Side-chain swaps in a nanobody against a Jannaschia AsnC family protein

Our target is an AsnC family protein from Jannaschia, possibly a single domain of it: MNCVFVQIRCKPATAYKVAEAIALREIHSELYSTSGEYDLLVKLYIPKDKDVGLYINDNLLDIEGIERTLTTLTFRTF

We start from this nanobody, numbered sequentially along the chain, as is the target: QVQLAESGGGLVQAGGSLRLSCAASGRTSGGFILGWFRQAPGKERDFVAGILSVDGKTYYADSVKGRFTITRDNYKNTLYLQMDSLKPEDTAVYYCKGYWWDDSSGKLHTVWGQGTLVTVSS

Every structure and outcome here is a computed prediction, and none has been measured in the lab.

1. We begin with L52R, and the predicted consequence is a loss of binding. In the starting design, our first incumbent, L52 of CDR2 rests against the target's E20 and L24, both on a helix. Arginine might pair with that glutamate, yet the variant finds no reliable binding pose. A compact, greasy side chain probably suits this spot better than a long, charged one.

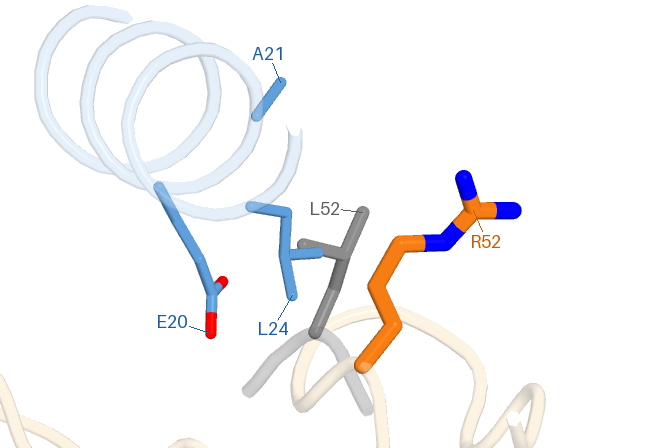
L52R beside the target's E20, A21 and L24, with the old side chain gray, the new one orange and target residues blue. Throughout, dashed lines are the polar contacts of just the one model drawn; the text goes by what most predictions agree on, which may be fewer bonds.

2. With G50D, we have what is expected to be a far poorer binder than the incumbent. G50, also in CDR2, only grazes the target's L24, and with aspartate there the complex cannot be placed with confidence. The swap presumably pushes a charge against a hydrophobic residue, where glycine has left room.

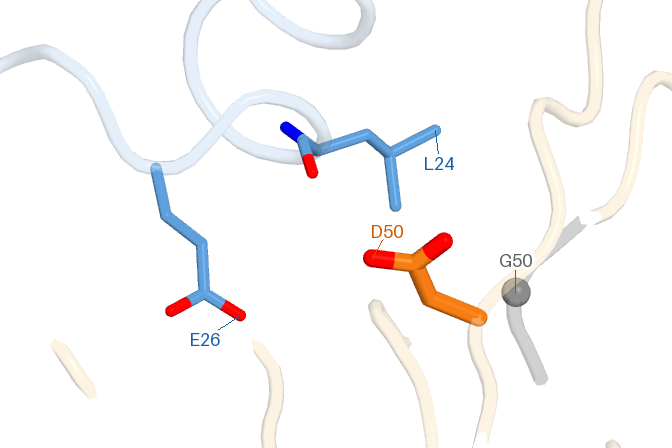
G50D with the target's L24 and E26.

3. The G106A change is predicted to hurt binding. G106, in CDR3, makes a backbone-to-backbone hydrogen bond with S33 on a target strand. Alanine could in principle keep that bond, but no dependable pose emerges. The loop may need a backbone shape that glycine adopts most easily.

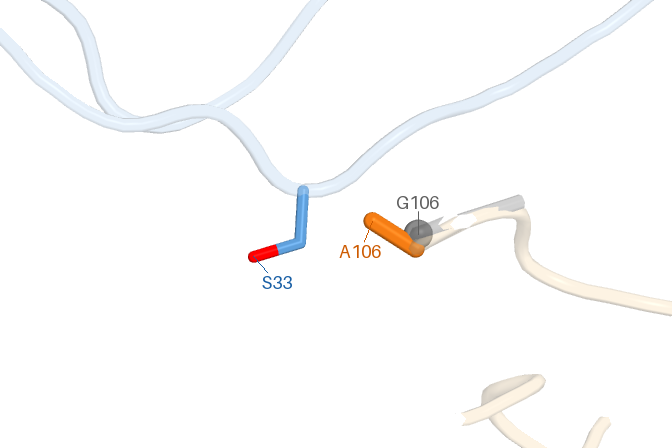
G106A with the target's S33.

4. It seems that L108A is strongly unfavorable to predicted binding. This CDR3 leucine does double duty at the target's L31, hydrogen bonding through the backbone and packing through the side chain. The alanine variant has no trustworthy pose. Since alanine retains the backbone groups, we can infer that the hydrophobic bulk matters.

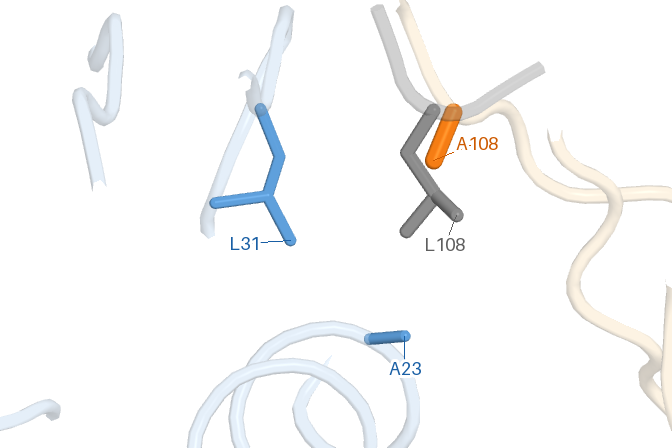
L108A with the target's A23 and L31.

5. For L108F, the prediction is binding much weakened relative to the incumbent. Phenylalanine offers more hydrophobic surface to the target's L31, but again the complex fails to settle. With a smaller and a larger side chain both losing, the site appears to select for leucine's size and branched shape.

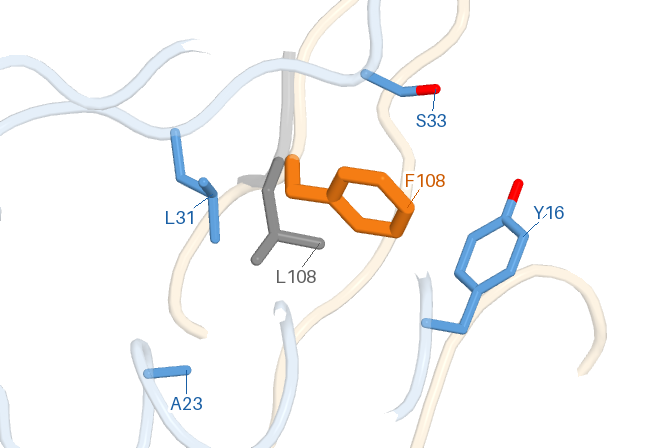
L108F among the target's Y16, A23, L31 and S33.

6. Now K97R, which makes no real difference to predicted complex formation. K97 in CDR3 forms a salt bridge with E26 in a target loop, and arginine keeps that bridge while also packing against the glutamate. Nearby, binder L34 gains contact with target E20, and binder W112 with E26. Meanwhile the binder's F32, Y59 and Y99 let go of E20, L24 and H28, respectively. Either positive side chain seems to serve, and the incumbent keeps its lysine.

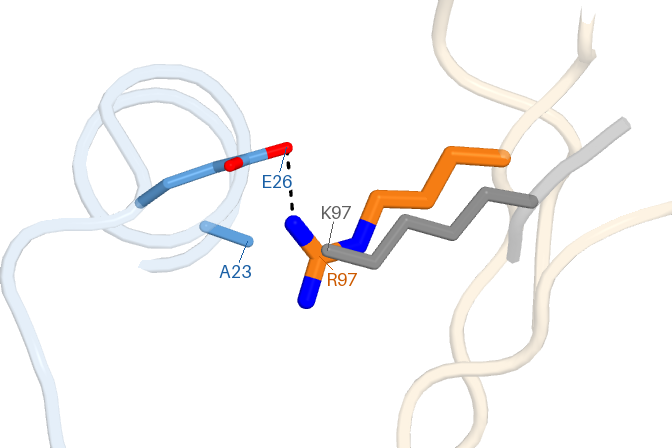
K97R with the target's A23 and E26.

7. Y99W is predicted to give a much poorer binder. Y99, in CDR3, lies against the target's A23 and H28, and with tryptophan in its place no convincing pose is found. The larger ring system, which also lacks tyrosine's hydroxyl, may simply not fit here.

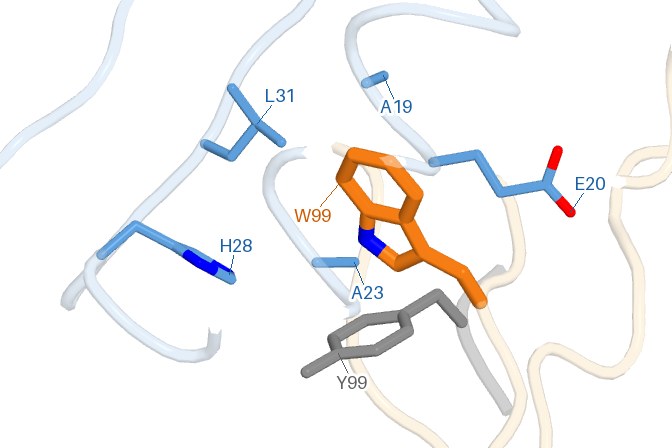
Y99W among the target's A19, E20, A23, H28 and L31.

8. The T110D change is predicted to help binding greatly. T110, in CDR3, has no lasting contact with the target, whereas aspartate hydrogen bonds to the target's H28. A carboxylate is a natural partner for histidine, and this bond plausibly secures the loop. The interface shifts as well: binder L34 picks up target E20, V54 reaches Y16, and K97 bonds to the backbone of A23. In exchange, binder F32 loosens from E20, and L34 and Y59 from L24. We carry T110D forward in the new incumbent.

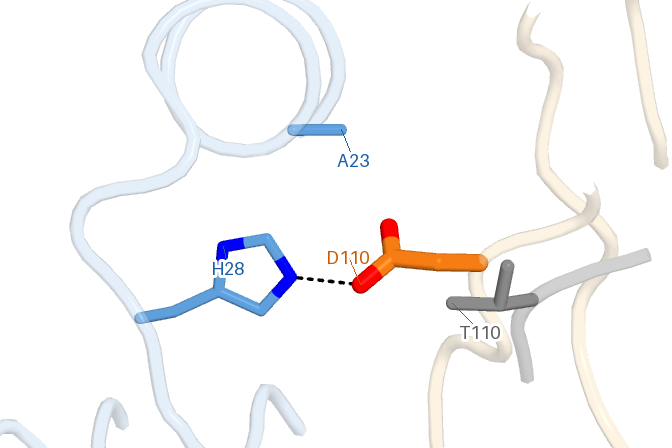
T110D with the target's A23 and H28.

9. Placed in this incumbent, Y99S appears unfavorable to predicted binding. Here the binder's Y99 hydrogen bonds to the target's E20 and packs against it, while serine merely brushes A23. Binder F32 and L34 gain contacts with E20 and A23, respectively, but L108 comes off A23 and D110 loses its bond to H28. Serine has a hydroxyl too, though it is probably too short to deliver it.

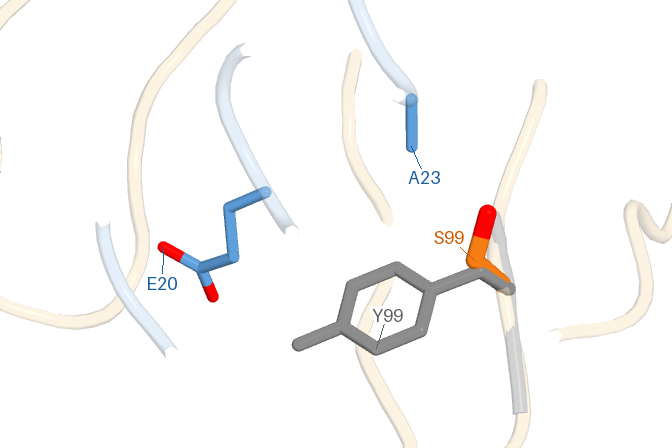
Y99S with the target's E20 and A23.

10. For Y99R, the call is a sharp drop in predicted binding. We might imagine arginine turning the tyrosine's hydrogen bond with target E20 into a salt bridge, but the variant yields no credible pose. A flexible, charged chain is apparently no substitute for a rigid ring with a polar tip.

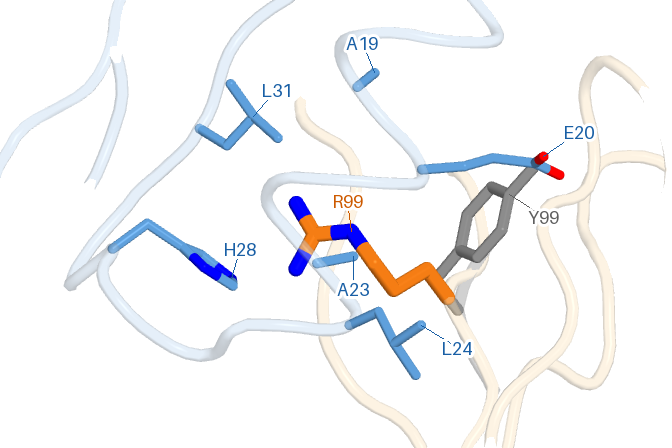
Y99R, laid onto the earlier design's pose, among the target's A19, E20, A23, L24, H28 and L31.

11. We come to L108F again, now alongside D110, and the predicted consequence is a large loss. In this incumbent, L108 packs against both A23 and L31 of the target and keeps its backbone bond to L31. With phenylalanine, the pose is once more unresolved. The same result in both backgrounds supports the idea of a snug, leucine-shaped space.

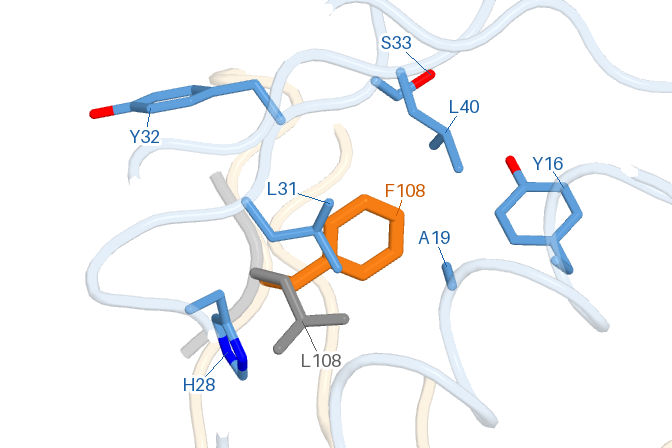
L108F among the target's Y16, A19, H28, L31, Y32, S33 and L40.

12. With F32Y, we have what is expected to be a better binder than the incumbent. The binder's F32, in CDR1, makes only glancing contact with the target's E20, and the same is true of tyrosine. The one addition is that binder L34 now packs against target A23. The new hydroxyl has no evident partner, so the contacts explain little, and the benefit may be indirect. F32Y joins T110D in the incumbent.

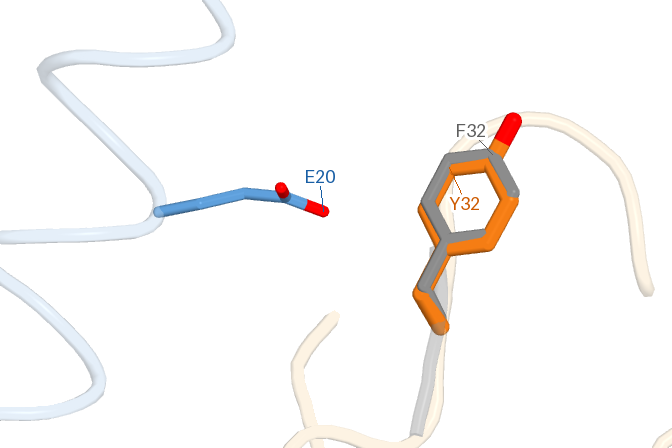
F32Y with the target's E20.

13. The Y99F change is predicted to hurt binding badly. Removing just the hydroxyl costs the hydrogen bond to the target's E20, and the ring lies against A19 and A23 instead. Binder L34 also loses target A23, F47 loses L24, and V54 gives up a backbone hydrogen bond to E20. Taken with the other swaps here, this suggests that the position needs ring and hydroxyl together.

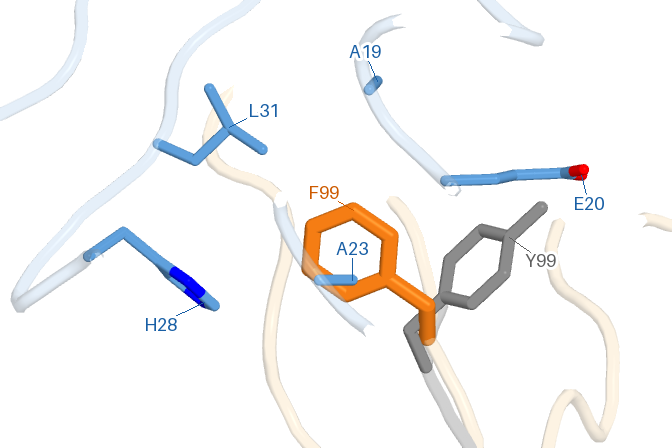
Y99F among the target's A19, E20, A23, H28 and L31.

14. L34P looks highly unfavorable to modelled binding. L34, in CDR1, spans E20, A23 and L24 on the target helix, and proline retains only L24. Binder L108 also slips off A23, while W101 gains contact with the target's Y32. Proline probably lacks the reach to cover this patch, and it may strain the nanobody's backbone too.

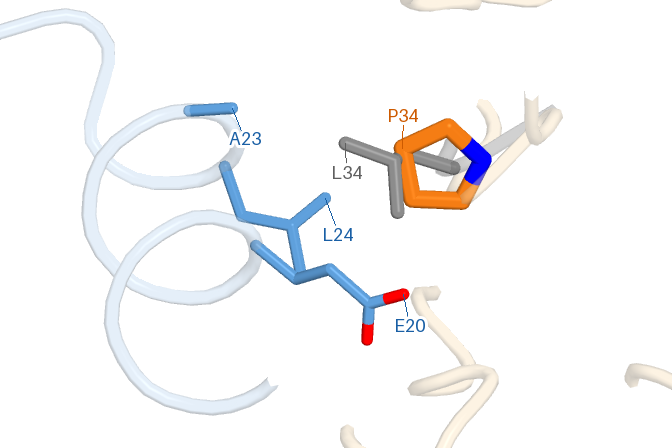
L34P with the target's E20, A23 and L24.

15. For G106N, predicted binding is weakened relative to the incumbent. Asparagine preserves the backbone hydrogen bond to the target's S33, and binder W101 even gains contact with the target's Y32, so the contacts do not account for the loss. Since alanine also loses here, a preference for glycine's backbone freedom remains a reasonable guess.

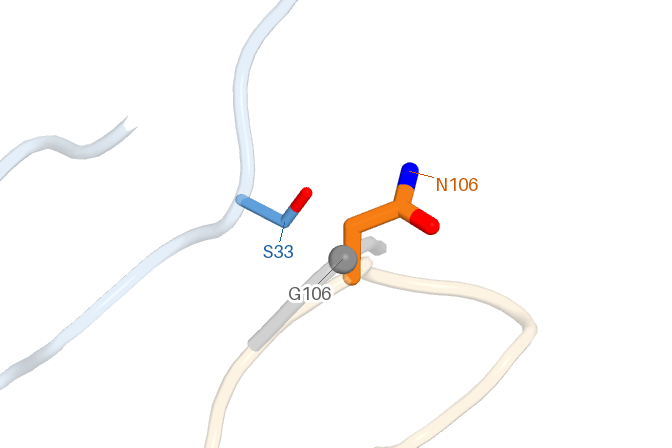
G106N with the target's S33.

16. Next is L34G, with a heavy predicted loss in complex formation. Where leucine covers the target's E20, A23 and L24, glycine hardly reaches L24. Binder Y99 gains contact with A23, but L108 loses it, and V54's backbone bond to E20 disappears. Glycine and proline have opposite effects on flexibility, so their shared result points to the missing leucine side chain.

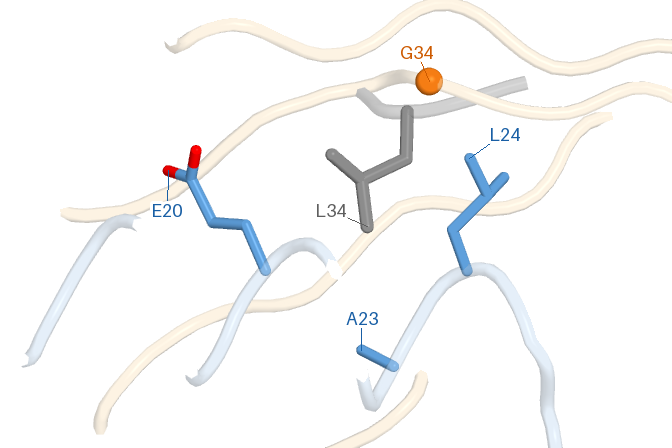
L34G with the target's E20, A23 and L24.

17. Y32G in the binder is predicted to improve binding over the incumbent. The tyrosine only skims the target's E20, and glycine makes no persistent contact at all. Binder W101 gains packing against the target's own Y32, while V54 loses its backbone bond to E20. Evidently the ring is dispensable, though the contacts do not show why tyrosine beats phenylalanine and glycine beats tyrosine. Both swaps may subtly change how CDR1 settles. We keep the glycine.

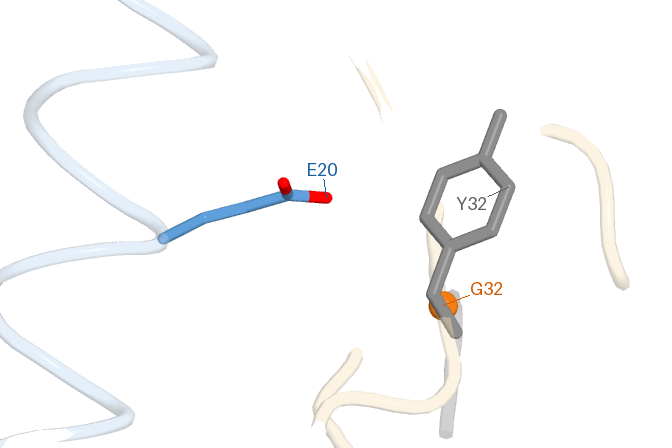
Y32G in the binder, with the target's E20.

The best design overall is therefore F32G+T110D relative to the start. It is predicted to bind far better than the starting nanobody, with a confidently modelled interface: QVQLAESGGGLVQAGGSLRLSCAASGRTSGGGILGWFRQAPGKERDFVAGILSVDGKTYYADSVKGRFTITRDNYKNTLYLQMDSLKPEDTAVYYCKGYWWDDSSGKLHDVWGQGTLVTVSS

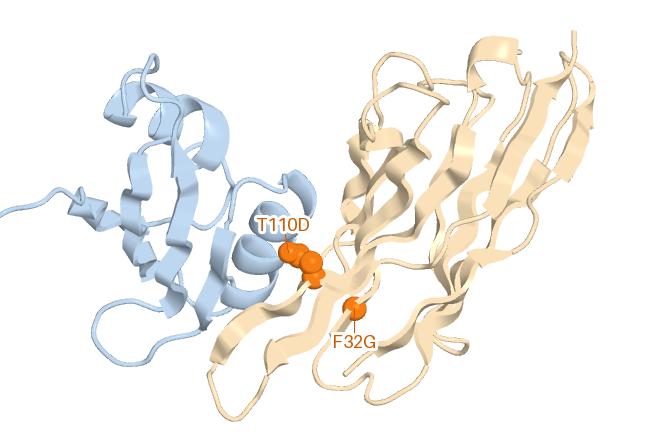
The whole final complex, with the target pale blue, the binder pale orange and the side chains that differ from the start as orange spheres.

So what does this target want from a binder? Along its helix, the predictions favor hydrophobic cover for A23 and L24, with a polar partner for E20. That means leucine at binder positions 34 and 52, room left by glycine at 50, and tyrosine at 99 to hydrogen bond with E20. The binder's F37, F47, S53, V54, D55 and W101 also meet this helix in the final model, though no variant tests them.

At the target's strand, the predictions favor backbone pairing, with binder G106 opposite S33 and binder L108 opposite L31, its side chain also touching A23. At the target's loop, they favor a positive residue at binder position 97 for E26, either lysine or arginine, and aspartate at 110 for H28, the largest predicted gain of any swap. Binder position 32 needs no target contact, and glycine does best among the residues tried.

The predictions argue against arginine at binder position 52, aspartate at 50, a side chain at 106, shortening L34, resizing L108 or replacing Y99. A nearby glutamate alone is no reason to add a positive charge, because the side chain also has to fit the surface around it.